Student: What is the target, what is the starting design, and how does the design sit?

Tutor: The target is a DUF4288 domain-containing protein from Actinomycetaceae, and the binder is an 89-residue minibinder. Nothing here is measured: the structures are computed, and each effect comes from comparing a structure predictor's interface scores for two sequences.

Target: MSVYYVTFGVKYADEPHPVNEIITNRAVVAIEAPSEEFARRVAFHHFDQYWSQLLPEEEGRQYAAKWGCYTAAHVFGQSIVWAGDTDTMLNLISTTQTVPREGATS
Starting binder: SRNAAFEGLKQMLLYVRAMQRAERRYARTGDRRYKRIFERNARRFRRLYRRVDRAIGDDAVLRYLLVLVRPAFEVAVAMMRRAEARLAQ

This is the structural model for those sequences.
């Protein structure tokens, strides 16, 4: 599994993104995938044609640092966790906290 | 402790939730009380983030969760900046 970053480009500086308004030209989305080919399918699945580049992890991190980007979502296969969804994040943290570290699930 | 780090992560998200609510109220009303509430919770988030970041070291699970939580704060800040720009027009 590797991380890939989706970018959205300057088009979304001025207009709302059709998938989610928190996506702007300053947003990236992190995709965990086994390959670039799978990451590209995932990007099309969630964002259709409304994205610009797919970057491998190091290039994506450099892009985000250069342009002051925030990560609008994390994607794990077909699942997406939006940065603004604190309820989902709280549930994930609480669920992870209750899993015994030494043998149950990892 | 590891449980203290989990509680810190949850508290950080509660600060983000307060920031989100304050931003929505500020965007709708222009009332600067909500900007002040937003800023207070942002300072509390930053202080707690530094403490949790130091405490969790190389724990892979906690590092992953911190990586997930930080963007929630950054998006809340971006949305407040957008609200400020729109209200100034």
């Amino acid at each position: 599994m590797s991380v890939y970053y989706v970018t959205f480009g300057v088009k979304y500086a001025d207009e709302p993104h059709p998938v989610n308004e928190i996506i702007t030209n300053r947003a990236v989305v992190a995709i965990e995938a086994p390959s670039e080919e799978f990451a590209r399918r995932v990007a099309f699945h969630h964002f259709d044609q409304y994205w610009s580049q797919l970057l491998p992890e190091e290039e994506g991190r450099q892009y985000a640092a250069k342009w002051g980007c925030y990560t609008a979502a994390h994607v794990f296969g077909q699942s997406i966790v939006w940065a603004g969804d604190t309820d989902t994040m709280l549930n994930l943290i609480s669920t992870t906290q209750t899993v015994p570290r030494e043998g149950a699930t990892s | 402790s590891r449980n203290a780090a989990f509680e810190g992560l949850k508290q950080m998200l509660l600060y983000v939730r307060a920031m989100q609510r304050a931003e929505r109220r500020y965007a709708r009303t222009g009332d600067r009380r909500y900007k002040r509430i937003f800023e207070r919770n942002a300072r509390r988030f930053r202080r707690l983030y530094r403490r949790v970041d130091r405490a969790i070291g190389d724990d892979a699970v906690l590092r992953y969760l911190l990586v997930l939580v930080r963007p929630a704060f950054e998006v809340a800040v971006a949305m407040m900046r957008r609200a400020e720009a729109r209200l100034a027009q």

In the model, binder helices 1 and 3 lie against the target. On helix 1, F6 touches target T96 and Q97, K10 hydrogen-bonds to Q97, L13 rests on M89, L90 and I93, and R17 forms a salt bridge with D87. On helix 3, L65 meets L92, I93 and T96, L68 meets H74 and M89, and V75 sits by I22, Y70 and A83. This design is the first parent sequence.

Student: Start with helix 1. What does F6L/L9V/R17K do?

Tutor: It is a predicted loss, so the parent sequence stays. L6 still reaches T96 and Q97, V9 still touches I93, and K17 keeps the salt bridge with D87. The contacts explain little; the smaller side chains at 6 and 9 may fill the surface less well, but the three substitutions can't be separated.

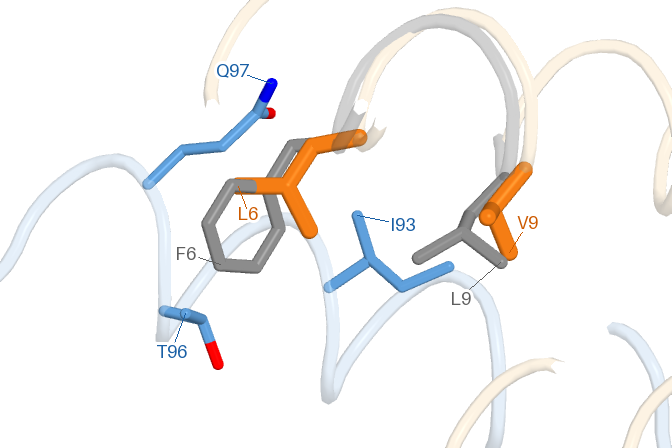
F6L and L9V beside target residues I93, T96 and Q97, with the old side chains gray, the new ones orange and the target blue. The close-ups each come from a single predicted structure, whose polar contacts are dashed; the text counts only contacts that most of the models share.

Student: On helix 3, what about L68R?

Tutor: That is a predicted gain, and this candidate becomes the parent sequence. L68 lies on target H74 and M89, and R68 covers the same two residues. The contact list therefore doesn't show why arginine does better. What it does show is that a long, charged side chain can be accommodated here.

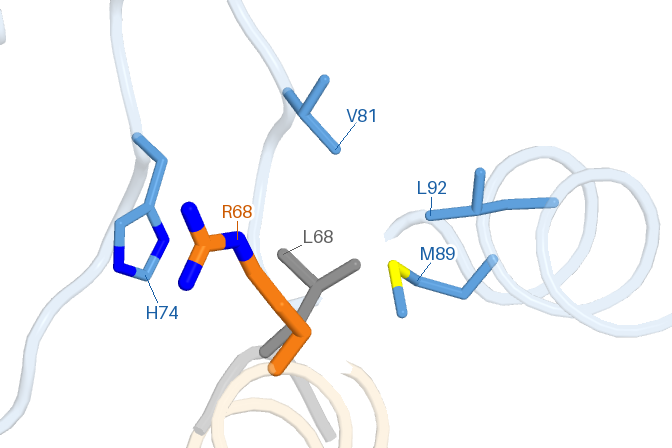
L68R, with target residues H74, V81, M89 and L92.

Student: Next is L13M/A72S/R82N, one substitution on helix 1 and two on helix 3. How does it fare?

Tutor: It is a predicted loss and is not carried forward. M13 keeps T86, M89 and L90 but leaves I93. S72 gains a hydrogen bond to the backbone of A83. R82 has a salt bridge with target E21, while N82 has only a slight contact with T24. Losing that charge pairing may matter, though the blame can't be assigned among the three.

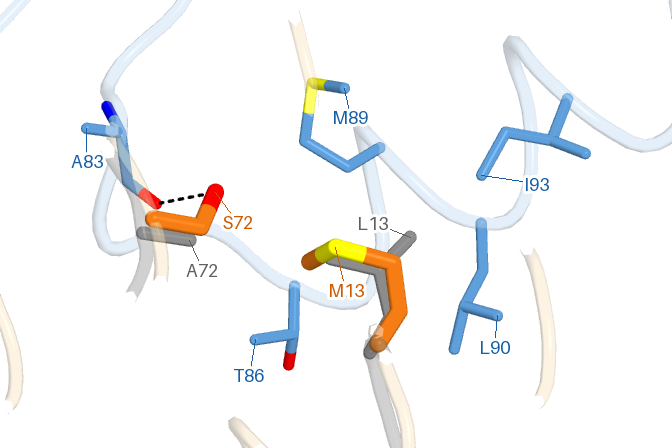
L13M and A72S near target residues A83, T86, M89, L90 and I93.

Student: Position 68 again: what does R68P do?

Tutor: It brings a large predicted loss, so R68 remains. P68 still touches M89 but no longer H74, and the salt bridge between binder D59 and target R101 disappears too. Proline is a poor fit within a helix, which probably adds to the harm.

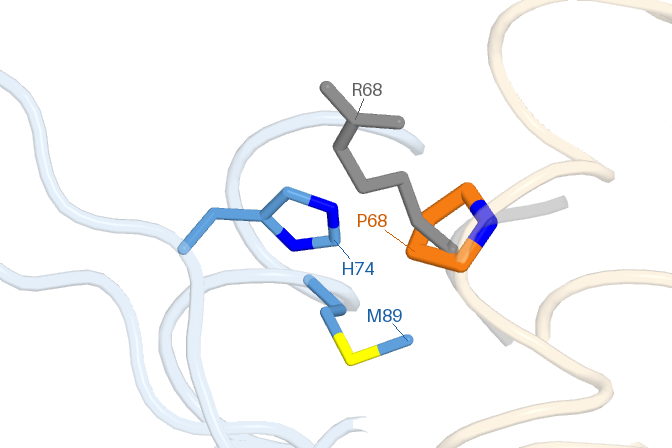
R68P, with target residues H74 and M89.

Student: And K10M, in the middle of helix 1?

Tutor: Another large predicted loss; the parent sequence stands. K10 lies along L90 and I93 and hydrogen-bonds to Q97. With methionine the whole binder is modelled in a different place, where M10 meets H74, F76, V81 and M89. Lysine's polar end likely helps hold the original placement, since methionine can't replace its bond to Q97.

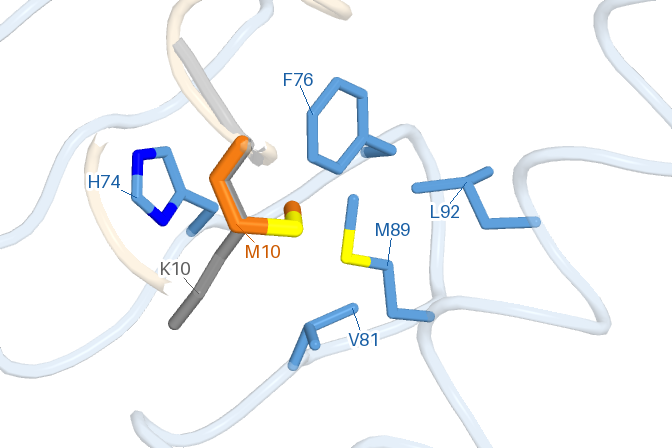
K10M, with the old binder laid onto the new pose, near target residues H74, F76, V81, M89 and L92.

Student: What happens with R17Y/E74W/M79Y, which puts three aromatic residues on the two helices?

Tutor: The result is a large predicted loss, and none of them is kept. In the parent sequence R17 pairs with D87, E74 lies at the edge of Y70, and M79 touches I22. For this candidate the model can't place the binder reliably, so there are no new contacts to interpret. Tyrosine at 17 does give up the positive charge facing D87, but no single substitution can be blamed.

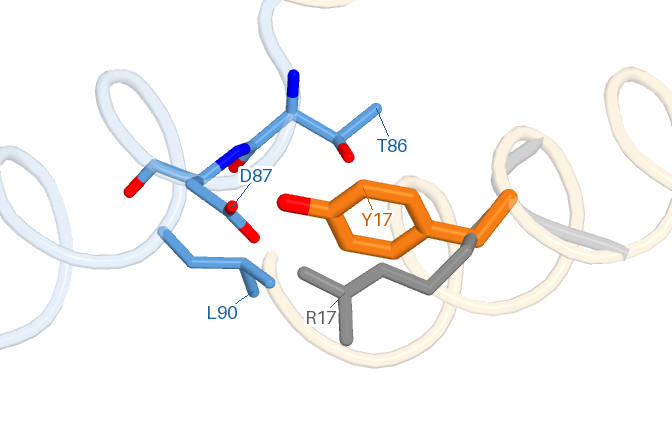
R17Y, laid onto the earlier design's pose, near target residues T86, D87 and L90.

Student: Now a single change on helix 1, L13Q?

Tutor: It is a predicted loss, so L13 stays. Leucine touches T86, M89, L90 and I93; glutamine keeps only M89 and L90. R17 gains a hydrogen bond to T86, but L65 loses I93 and D59 loses its salt bridge with R101. A polar side chain probably suits this largely greasy patch poorly.

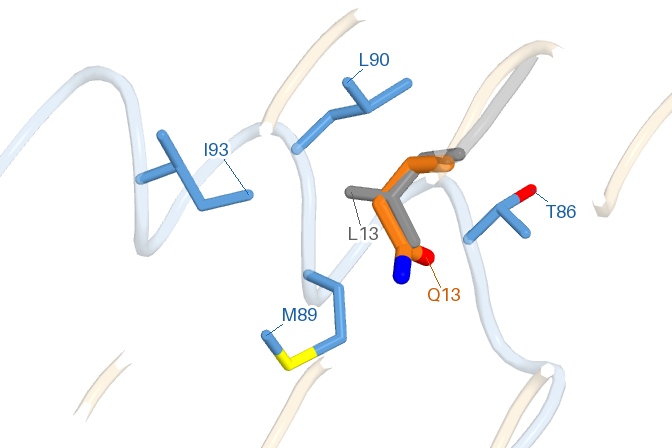
L13Q, with target residues T86, M89, L90 and I93.

Student: R82H, toward the end of helix 3?

Tutor: This one is a large predicted loss and is set aside. R82 makes both a salt bridge with target E21 and a hydrogen bond to its backbone. H82 has neither, only light contact with A13 and T24. Histidine is shorter and mostly uncharged, so it likely can't stand in for arginine beside an acidic residue.

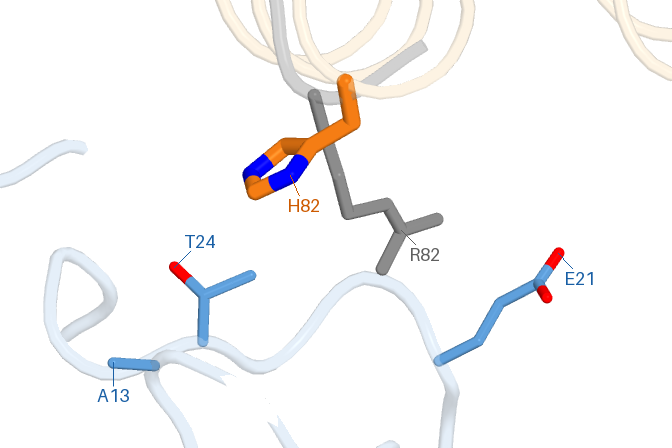
R82H, with target residues A13, E21 and T24.

Student: What of F6H/R17Q/E74R?

Tutor: It too is a predicted loss, and the parent sequence holds. H6 shifts to I93 and T98, with a hydrogen bond to the backbone of I93. Q17 hydrogen-bonds to T86 and D87 but gives up the salt bridge, and R74 gains Y70 and the backbone of C69. Meanwhile R2 loses R101 and E7 loses Q97. New hydrogen bonds evidently don't guarantee a better prediction, and the three effects remain tangled.

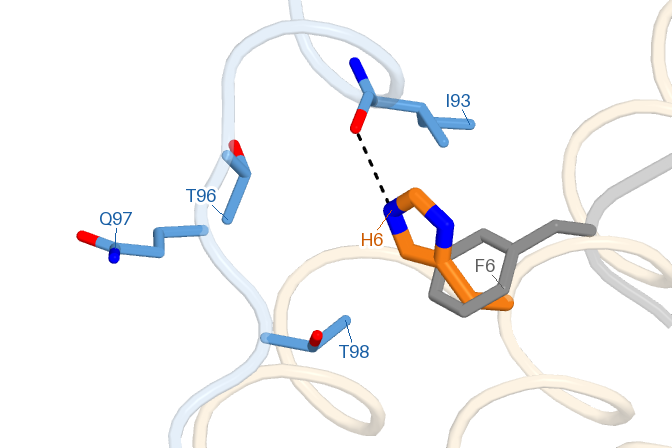
F6H, with target residues I93, T96, Q97 and T98.

Student: And E7I/K10M/M79R?

Tutor: That is a large predicted loss, so nothing carries over. The binder again moves to a different placement: I7 touches Y70, M10 sits among residues including H74, V81 and M89, and R79 ends up near R101, where like charges should repel. K10M alone also shifts the binder, so it is a likely contributor, but the other two can't be judged.

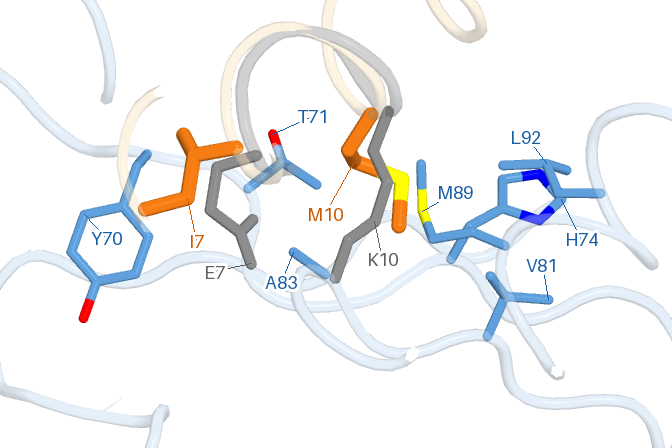
K10M and E7I, with the old binder laid onto the new pose, near target residues Y70, T71, H74, V81, A83, M89 and L92.

Student: At the start of helix 1, what does R2W do?

Tutor: Practically nothing: there is no clear predicted gain or loss, and the parent sequence is kept. W2 still touches R101 and removes the like charge beside it. E7 loses its hydrogen bond to Q97 while N3 gains one, so the changes may roughly cancel.

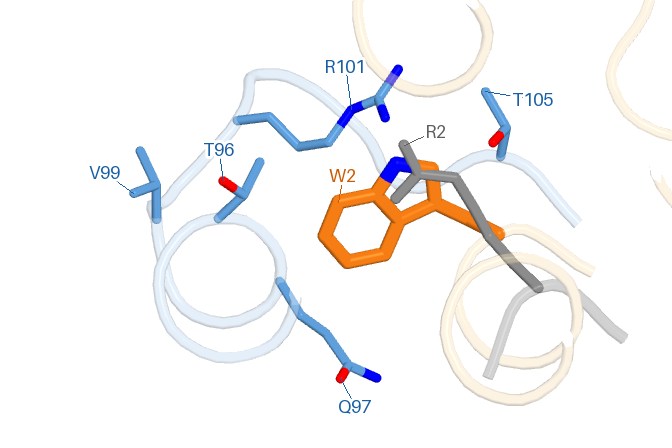
R2W, with target residues T96, Q97, V99, R101 and T105.

Student: Then does E7T matter?

Tutor: Hardly; it is predicted level with the parent sequence, which stays in place. E7 hydrogen-bonds to Q97, whereas T7 has no lasting contact with the target. N3 picks up a bond to Q97 instead, which may be why the loss goes unnoticed.

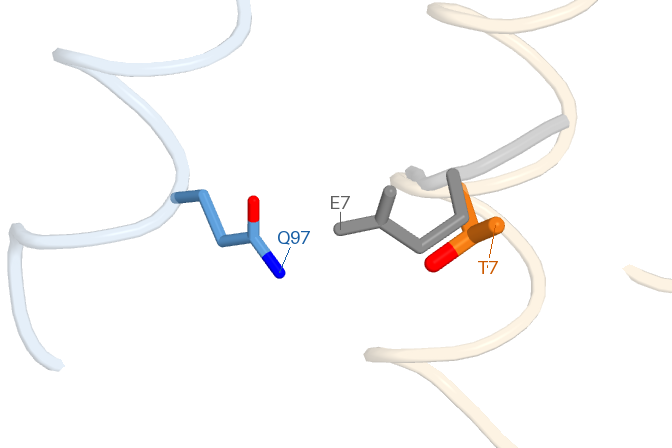
E7T, with target residue Q97.

Student: What about F6Y/P71D/A85R, spread over both helices?

Tutor: It is a predicted gain, and all three enter the new parent sequence. Y6 keeps F6's contacts with T96 and Q97. D71 hydrogen-bonds to the backbone of target T71, where P71 had only loose contact. R85 forms a salt bridge with D14 and a hydrogen bond to the backbone of A13, where A85 reached nothing. The added polar contacts may help, but the credit is shared.

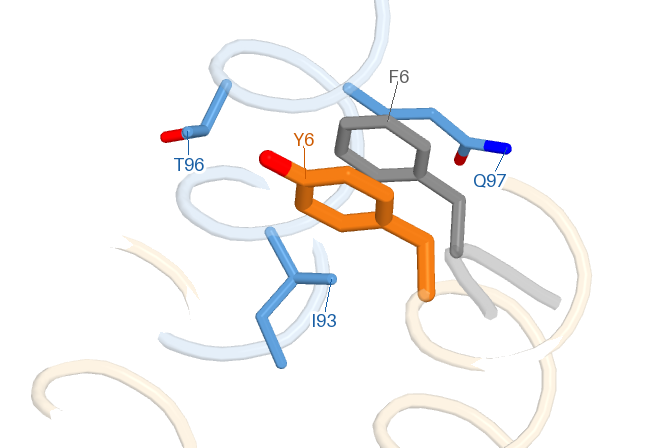
F6Y, with target residues I93, T96 and Q97.

Student: A72L, on helix 3?

Tutor: It is a predicted loss, so A72 remains. Alanine only grazes A83, while L72 touches A83, G84, D85, T86 and M89. Despite that wider contact, R68 loses its hydrogen bond to H74. The larger side chain may be crowding a tight spot.

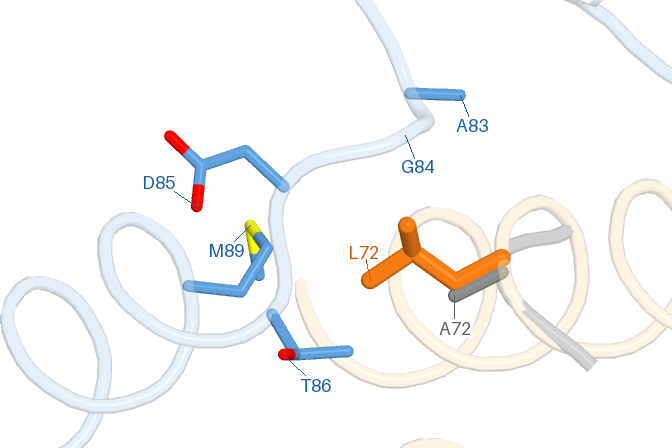
A72L, with target residues A83, G84, D85, T86 and M89.

Student: L14V/Q20E/V61A?

Tutor: A predicted loss again; the parent sequence is unchanged. Q20 hydrogen-bonds to the backbone of G84, and E20 only brushes G84 and T86. V14 drops a light contact with L90, and A61 stays at the edge of T96. The missing bond at 20 may count, but the substitutions aren't tested apart.

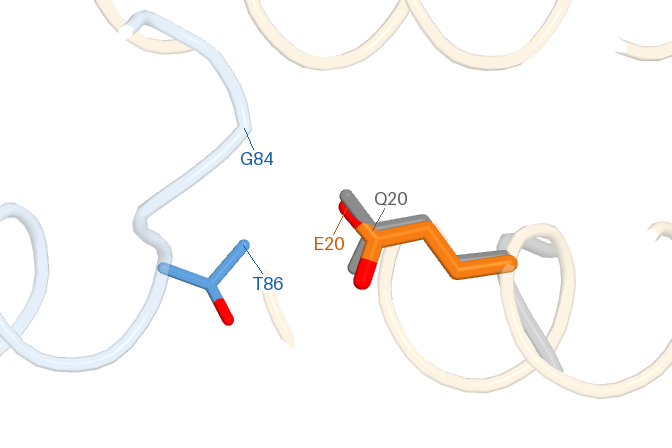
Q20E, with target residues G84 and T86.

Student: Could lysine replace arginine in R68K?

Tutor: Not without a predicted loss, so R68 is retained. Arginine contacts H74 and M89 and hydrogen-bonds to H74; K68 touches L92 instead. Both carry positive charge, so charge alone doesn't seem to be what this position needs.

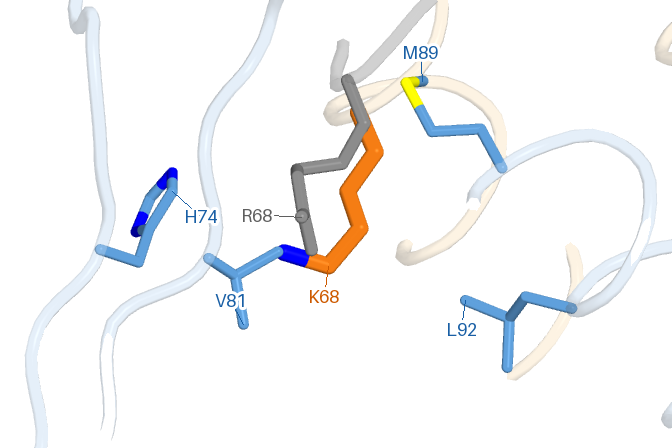
R68K, with target residues H74, V81, M89 and L92.

Student: And D71F?

Tutor: A large predicted loss, and D71 stays. F71 touches target T71 and H74, but the hydrogen bond to the backbone of T71 is gone, as are R68's bond to H74 and E74's contact with Y70. Phenylalanine has no polar group to replace what aspartate offers.

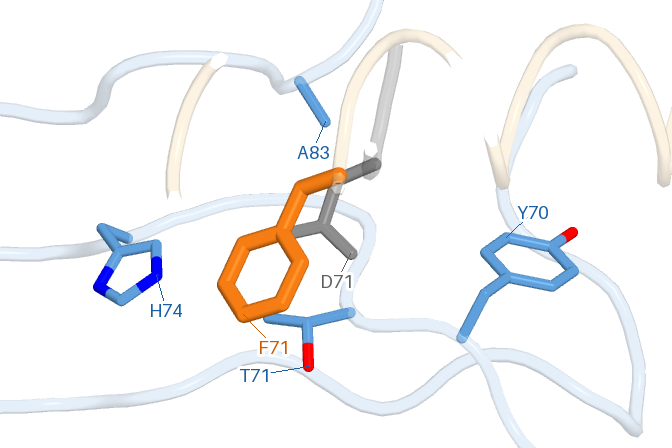
D71F, with target residues Y70, T71, H74 and A83.

Student: E7S/V75M/A78V?

Tutor: It is a predicted loss and goes no further. S7 loses Q97, M75 keeps I22 and Y70 and adds G84, and V78 still touches Y70. Extra bulk at 75 and 78 may be unwelcome, though the contacts don't settle it.

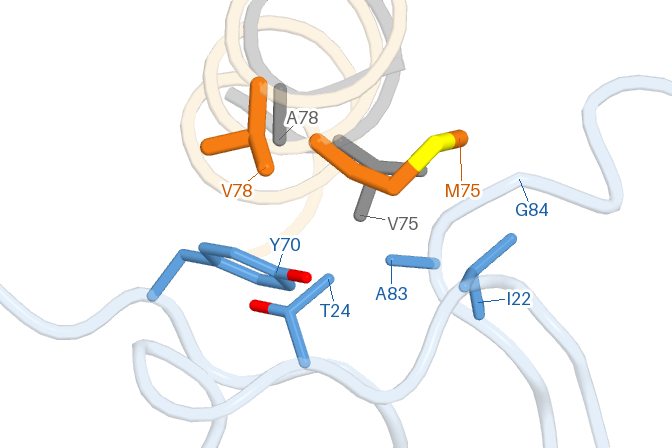
V75M and A78V, with target residues I22, T24, Y70, A83 and G84.

Student: What if that position shrinks instead, with V75S?

Tutor: That is a predicted gain, and S75 is carried forward. It keeps V75's contacts with I22 and Y70, while R82 also comes to touch D14. A smaller side chain may simply fit better here, but the contacts give only a thin explanation.

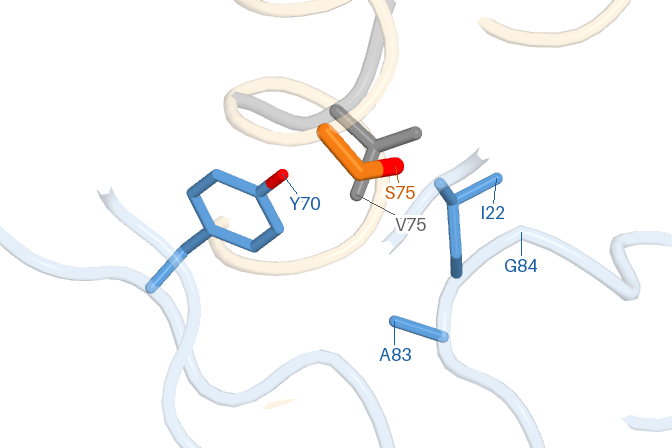
V75S, with target residues I22, Y70, A83 and G84.

Student: Which sequence is best overall?

Tutor: This last candidate, which combines L68R, F6Y/P71D/A85R and V75S. It is a large predicted gain over the starting design, and its modelled interface is confident. Whether it really binds is unknown.

Best design: SRNAAYEGLKQMLLYVRAMQRAERRYARTGDRRYKRIFERNARRFRRLYRRVDRAIGDDAVLRYLLVRVRDAFESAVAMMRRAERRLAQ

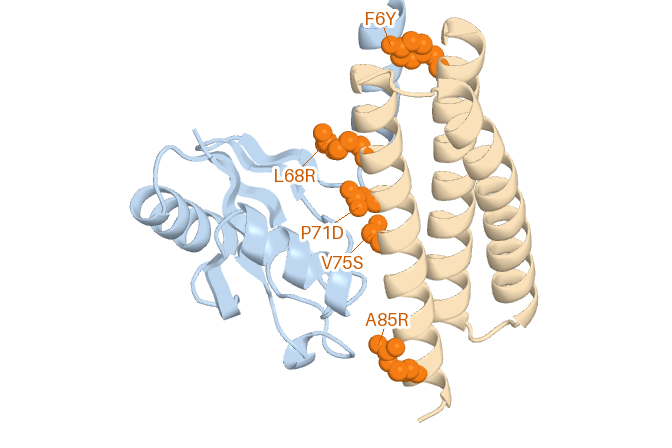
The whole final complex, target pale blue and binder pale orange, with side chains that differ from the start as orange spheres.

Student: So what does this target want from a binder?

Tutor: The predictions favor a greasy center with well-placed polar contacts around it. On helix 1, keep leucine at 13 against M89, L90 and I93, and lysine at 10 for Q97; methionine at 10 goes with a shifted binder both times. An aromatic at 6 looks suitable, and so does arginine at 17 facing D87, but both were only changed alongside other residues. Positions 2 and 7 tolerate the single changes tried.

On helix 3, arginine is favored at 68, over leucine, proline and lysine, and at 82, beside E21. Aspartate at 71 is clearly preferred to phenylalanine. Arginine at 85 is promising near D14, though its gain is shared. Keep 72 small, since leucine there is a predicted loss, and serine is favored over valine at 75.

Avoid removing a charge that faces an opposite one, putting a polar residue at 13, or adding bulk at 72. And don't judge a substitution by its number of contacts: some candidates gain contacts and are still predicted to be worse.